Side chains at the interface of a minibinder and a phage tail assembly protein

The starting design was a 65-residue minibinder with two helices joined by a loop, and the modelling could not place it reliably on its target, a phage tail assembly protein from Pseudomonadota.

Target sequence: MTLAKRIAAKRADQQRGFSDVEEWGEADNPLRLYFTQVSARDIEKVQRKYPNFLAEPSMSAMVEMIIVKSEDEDGEKAFTLEDKSILLGEPVNVIAKVFGSIFDTDSPEDHLKN

Starting design: MSEESRKILRVIAEFLPIIARLLDGDNGNDPSTRQKVGVLLRWIAMLLREVAENEERERRRRRRS

Predicted complex (target, then binder):
Amino acid sequence: MTLAKRIAAKRADQQRGFSDVEEWGEADNPLRLYFTQVSARDIEKVQRKYPNFLAEPSMSAMVEMIIVKSEDEDGEKAFTLEDKSILLGEPVNVIAKVFGSIFDTDSPEDHLKN
Amino acid sequence: MSEESRKILRVIAEFLPIIARLLDGDNGNDPSTRQKVGVLLRWIAMLLREVAENEERERRRRRRS
């Protein structure tokens, strides 16, 4: 097994971060969205549509990132690209909360900062 | 200040500690970590601009009504 394949396998075993979105839930049951760590591929997917995403973020680029990263509890994509117009209709604070949560996945705590 | 603006400001305040945690980690000078911090800082700047524009629009609407 190559080093790159060992790296990919170790990444696949990592626990996902999550965000509870009260605004998208029902009856005091927030919708939980799950996120794997942000990868170079994730950034590249958004940059393909929004080449200045890293320098000049926009609401549309934020929503694109949310669609790329959001999973349900089973690891399936929570949104499709067809959902973009619906998500762009949501309040800015809700979109911002979900977007920021994507970056709140824990980095490996191998033996640092404890 | 409008309720929407307050909610946006609360979100910004909630994610500033995330930026601090990324920078305080042993990998804080790592290029991928610096890229994530840069994205988050530009995102916060955009949100602050949205708050300022929203407050200006609300002030104009109240003056017209």

All structures and binding effects described here were inferred by computation, and none was observed in an experiment. Each step made one or more swaps in the binder and was compared with the parent sequence, meaning the best design up to that point.

The first step, D24->N in helix 1, left computed binding about level. Replacing the carboxylate with an amide removed a negative charge while keeping the shape. Neither version had a dependable position on the target, so there were no contacts to compare, and the starting design remained the parent sequence.

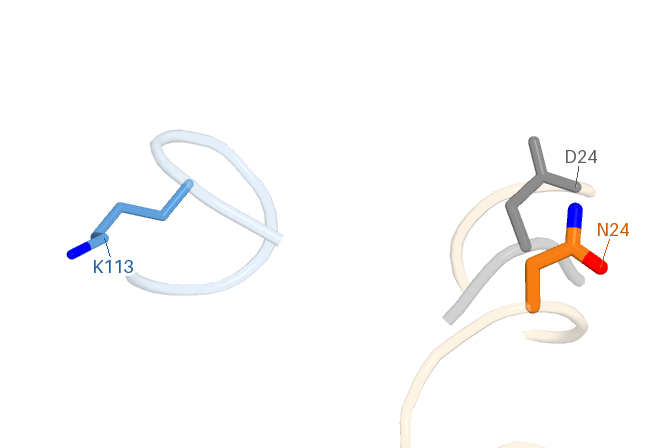
D24->N near target K113, with the old side chain in gray, the new one in orange and the target in blue. The close-ups each come from a single predicted structure, whose polar contacts are dashed; the description keeps to bonds found in a majority of the models.

With W43->F in helix 2, computed binding went up sharply. The binder now had a well-defined position, with its F43 nestled against target F53, P57, M62 and F99. These residues offer a nonpolar surface that suits an aromatic ring. Tryptophan is aromatic too, but its larger double ring may have been too bulky, or its NH may have lacked a partner. This design became the parent sequence.

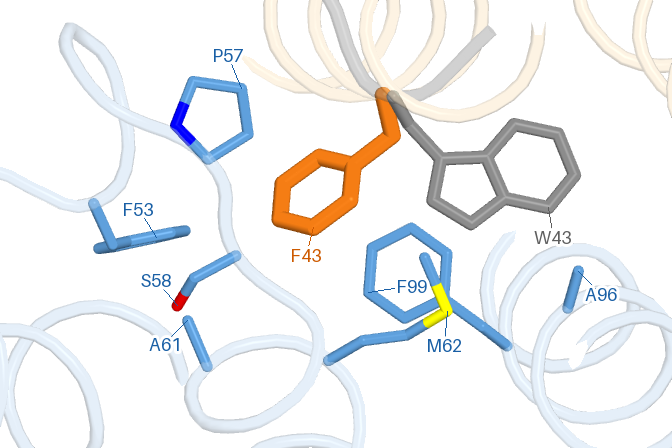
W43->F among target F53, P57, A61, M62 and F99.

The predicted effect of L22->N + L47->I was negative. In helix 1, L22 had only grazed target F103 and D106, whereas asparagine made a hydrogen bond to the backbone of F103. In helix 2, position 47 traded its contact with target A96 for one with M62. Binder F43 also gained target A61, while binder V39 lost target F99. The cost could not be assigned to either swap, but the new hydrogen bond did not make the pair worth keeping.

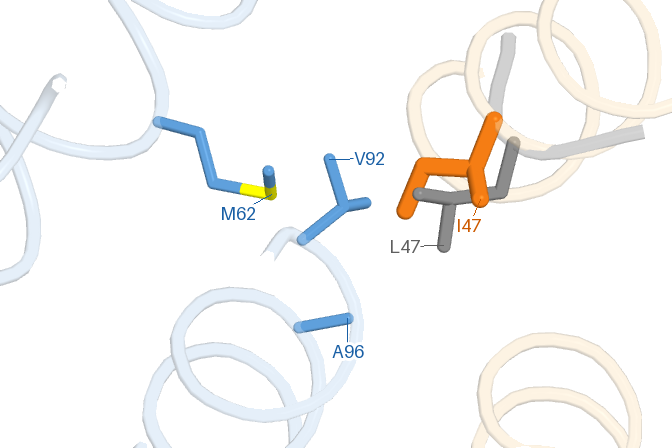
L47->I beside target M62, V92 and A96.

K7->R + L40->F was predicted to destabilize the complex and was dropped. Position 7 in helix 1 lay against target N93 with either basic side chain. In helix 2, phenylalanine kept the leucine's contact with target F103 and extended to G100. Binder F43 and L47 picked up target A61 and M62, respectively, but binder F15 lost target F99. The bulkier ring may have nudged the helices out of their earlier fit, although the arginine could also have contributed.

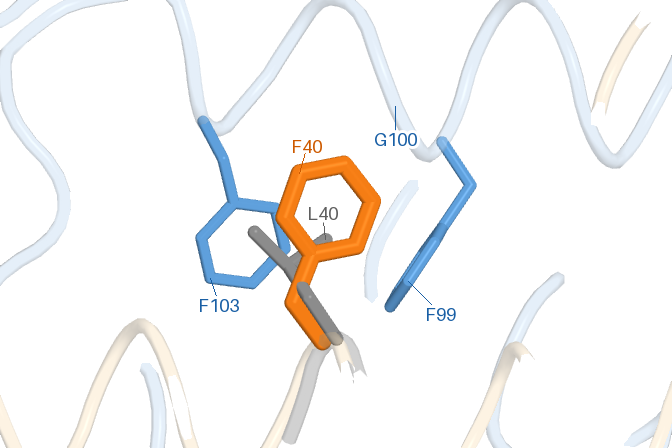
L40->F with target F99, G100 and F103.

Computed binding went down steeply with V11->Y + M46->N. V11 in helix 1 had sat against target N93, A96 and K97, and M46 in helix 2 against target P57 and S58. After the swaps, the binder could no longer be placed reliably. Tyrosine may have crowded a site suited to a small side chain, and the short, polar asparagine may have been a poor substitute for methionine. Either or both could have been responsible, and neither was kept.

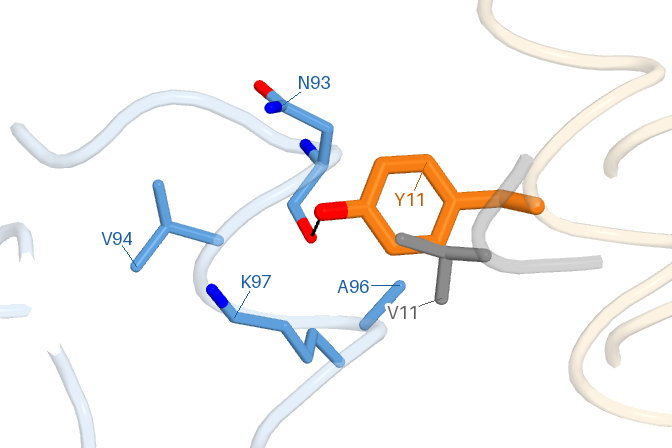
V11->Y next to target N93, V94, A96 and K97.

I18->R, in helix 1, was expected to hurt. Isoleucine had rested against target G100, F103 and D104. Arginine stayed against D104, formed a salt bridge with it and donated a hydrogen bond to the backbone of G100, but it gave up F103. Charged groups pay a price for shedding water, and these polar bonds apparently did not make up for that price and the lost nonpolar contact. The parent sequence kept I18.

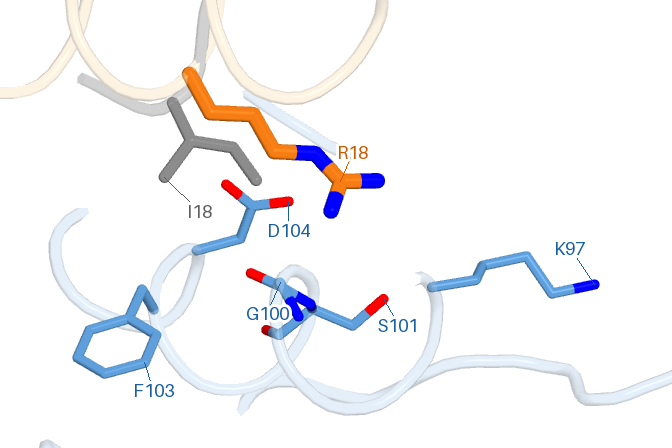
I18->R alongside target G100, F103 and D104.

The loop swap N27->R had an essentially neutral predicted effect. Asparagine had made no lasting contact with the target, and arginine merely brushed target D106. Opposite charges in such a glancing, probably water-exposed encounter often contribute little. The parent sequence stayed as it was.

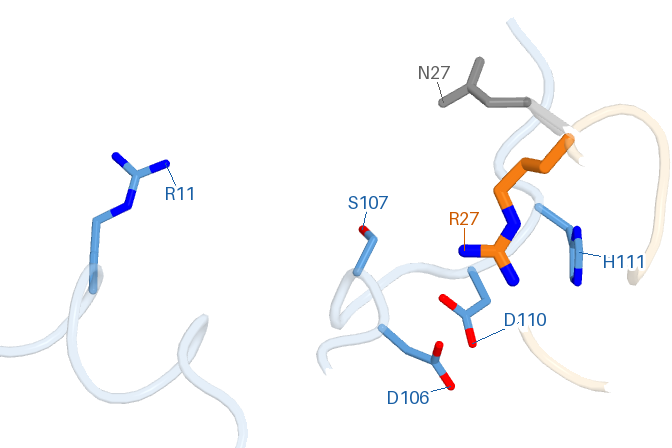
N27->R near target D106, S107, D110 and H111.

L22->M + V39->A was predicted to destabilize the complex and was discarded. Binder L22 had been only at the fringe of target F103 and D106, while V39 in helix 2 had been tucked against target L54, F99 and F103. The variant had no dependable placement. Shrinking valine to alanine would leave less side chain to fill that hydrophobic site, which made it the likelier cause, though it was not tested separately.

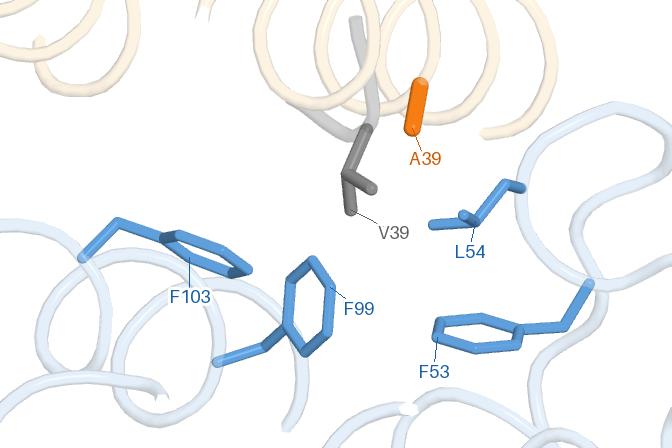
V39->A among target F53, L54, F99 and F103.

After F15->H in helix 1, computed binding hardly moved. Phenylalanine had covered target A96, F99 and G100. Histidine kept A96 and G100, lost F99 and added a hydrogen bond to the backbone of A96. The smaller, more polar ring seemed to make a roughly even trade, and with no clear gain, F15 stayed.

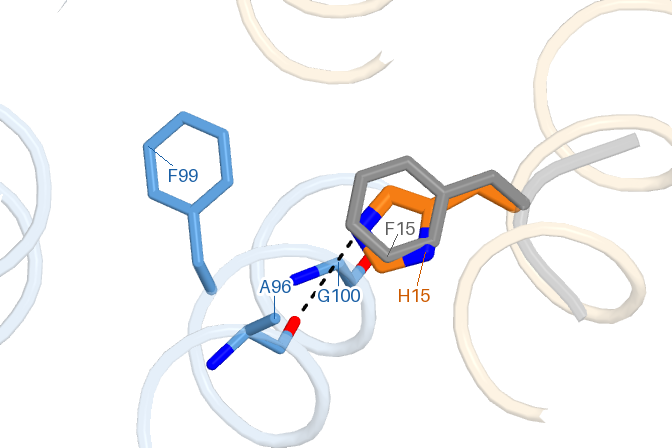
F15->H beside target A96, F99 and G100.

The predicted effect of R21->M was strongly negative. This helix 1 arginine had formed a salt bridge with target D104, which uncharged methionine could not do, and the binder lost its well-defined position. The charge pair probably helped hold helix 1 in register, so R21 was retained. An arginine reaching D104 thus appeared valuable from position 21, although it had been unfavorable from position 18.

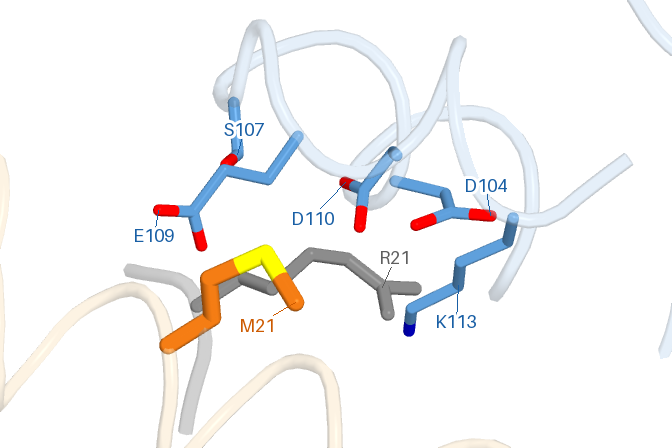
R21->M near target D104, S107, E109, D110 and K113.

M46->I was expected to hurt binding. Methionine had lain across target P57 and S58, and with isoleucine the binder's placement became uncertain. Both side chains are hydrophobic, so the difference probably lay in shape: methionine is long and flexible, while isoleucine is shorter and branches next to the backbone. The earlier variant carrying the short asparagine here was consistent with a need for reach. M46 was kept.

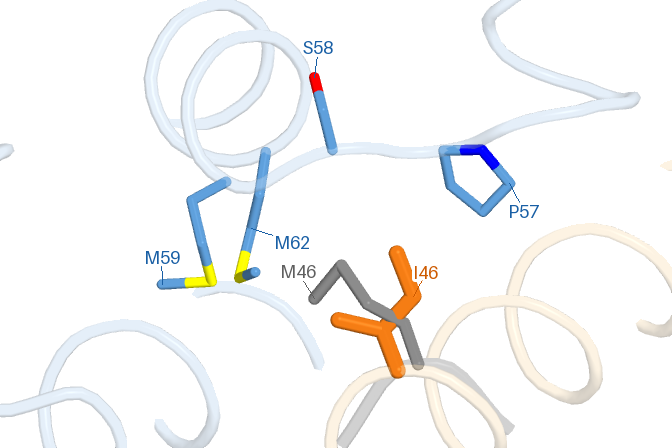
M46->I with target P57, S58, M59 and M62.

Computed binding went up with R42->A in helix 2. Arginine had leaned on target L54 and hydrogen-bonded to its backbone. Alanine kept the contact without the bond, and binder L47 gained a contact with target M62. Removing a long, charged side chain may have let the helix settle more closely, and alanine also favors helical structure. The swap joined F43 in the new parent sequence.

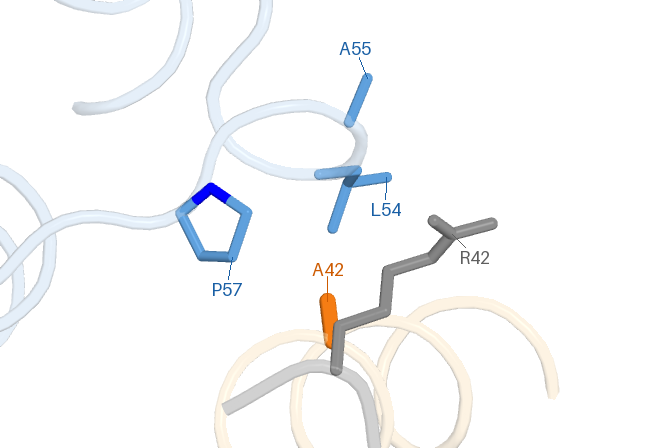
R42->A next to target L54, A55 and P57.

R34->K + Q35->L, both in helix 2, was predicted neither to stabilize nor to destabilize the complex appreciably. Position 34 made no persistent target contact with either basic residue. Position 35 met target I43 as glutamine and as leucine, so the more hydrophobic side chain found no new partner. The pair was not carried forward.

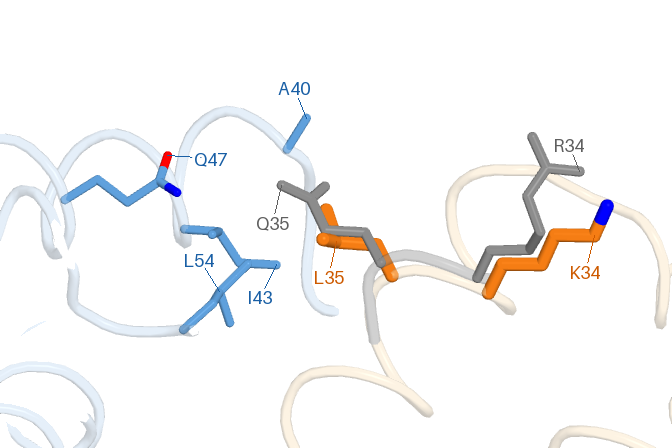
R34->K + Q35->L with target A40, I43, Q47 and L54.

The loop pair D26->P + N27->R was expected to help. Position 26 had no regular contact with the target before or after, and position 27 went from none to a faint touch on target Q37. These contacts did not explain the gain. Proline may have stiffened the loop, or the more positive charge may have suited the acidic target. N27->R alone had been neutral in an earlier parent sequence, but proline was never tried alone, so the credit belonged to the pair. Both entered the parent sequence.

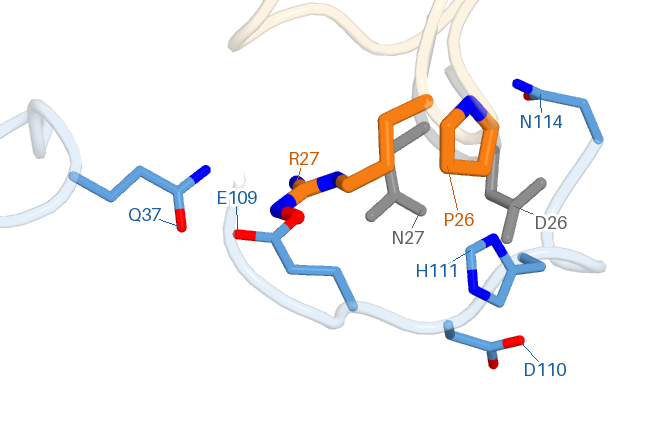
D26->P + N27->R near target Q37, E109, D110, H111 and N114.

With E4->Q + I18->R in helix 1, computed binding went down. Binder E4 had made no stable contact, and glutamine only skimmed target V92. Arginine at position 18 lay against target G100 and D104, with a hydrogen bond to the G100 backbone and a salt bridge to D104, but again lost F103. Binder M46 gained target M62. The result resembled the earlier arginine swap, and the pair was set aside.

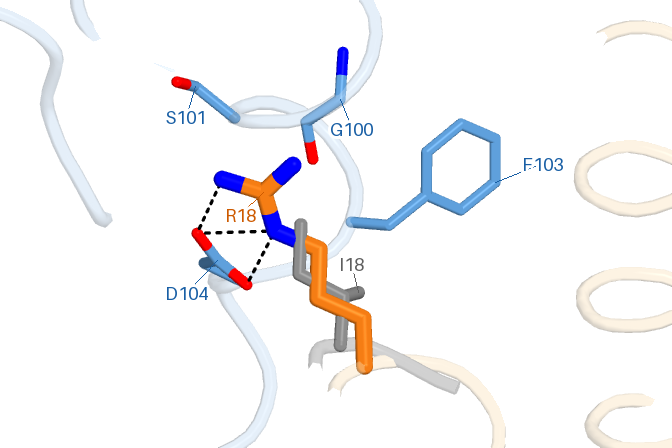
I18->R, from the E4->Q + I18->R pair, with target G100, S101, F103 and D104.

I18->R alone, on the same parent sequence, had a negative predicted effect. Arginine touched target G100 and bonded to its backbone, but lacked the isoleucine's contacts with F103 and D104 and formed no salt bridge. Binder M46 gained target M62, while binder V39 lost target F99. The glutamine was therefore not needed for a decline. Every R18 variant had lost the contact between this position and F103, suggesting that this nonpolar contact mattered. I18 stayed.

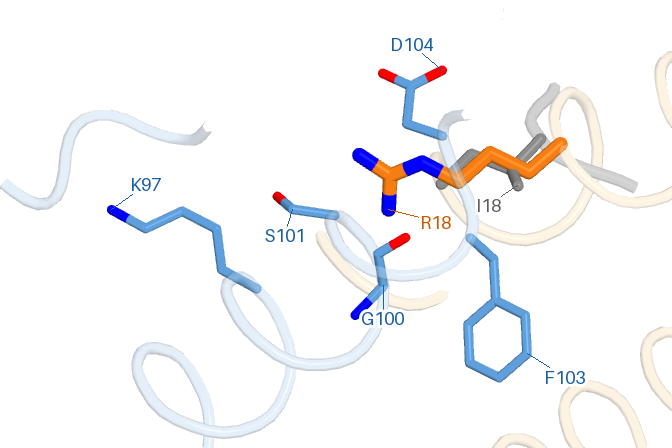
I18->R beside target K97, G100, S101, F103 and D104.

The best design overall carried D26->P + N27->R + R42->A + W43->F. Its computed binding was far above that of the starting design, and its interface was predicted with confidence.

Final design: MSEESRKILRVIAEFLPIIARLLDGPRGNDPSTRQKVGVLLAFIAMLLREVAENEERERRRRRRS

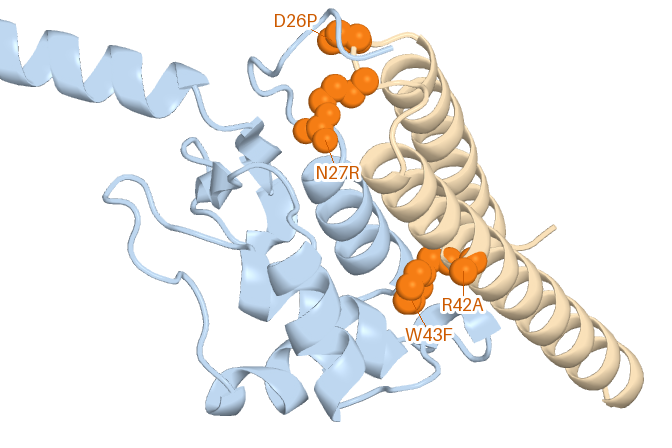
The whole final complex, with the target in pale blue, the binder in pale orange and the side chains that differ from the start as orange spheres.

The predictions favored a mostly hydrophobic interface shared between the two binder helices. On helix 2, they favored phenylalanine over tryptophan at position 43, facing target F53, P57, A61, M62 and F99. Around it, V39 met target F53, L54, F99 and F103, L40 met F103, and L47 met M62 and A96. Position 46 did best with a long, flexible methionine over target P57, S58 and M59, and position 42 with a small alanine beside target L54. Binder Q35 and K36 extended the interface to target I43, V38 and F103.

On helix 1, binder K7, I8 and V11 covered target V92, N93, A96 and K97. The predictions accepted either phenylalanine or histidine at position 15, and favored nonpolar isoleucine at 18 against target F103 and a positive charge at 21 to pair with target D104. In the loop, they favored P26 and R27 together.

The predictions argued against arginine at position 18, losing the charge at 21 and branching at 46. Less certainly, because those swaps came in pairs, they argued against extra bulk at 11 or 40 and a smaller residue at 39. Across these steps, a close nonpolar fit and a well-placed salt bridge appeared to serve predicted binding better than added hydrogen bonds.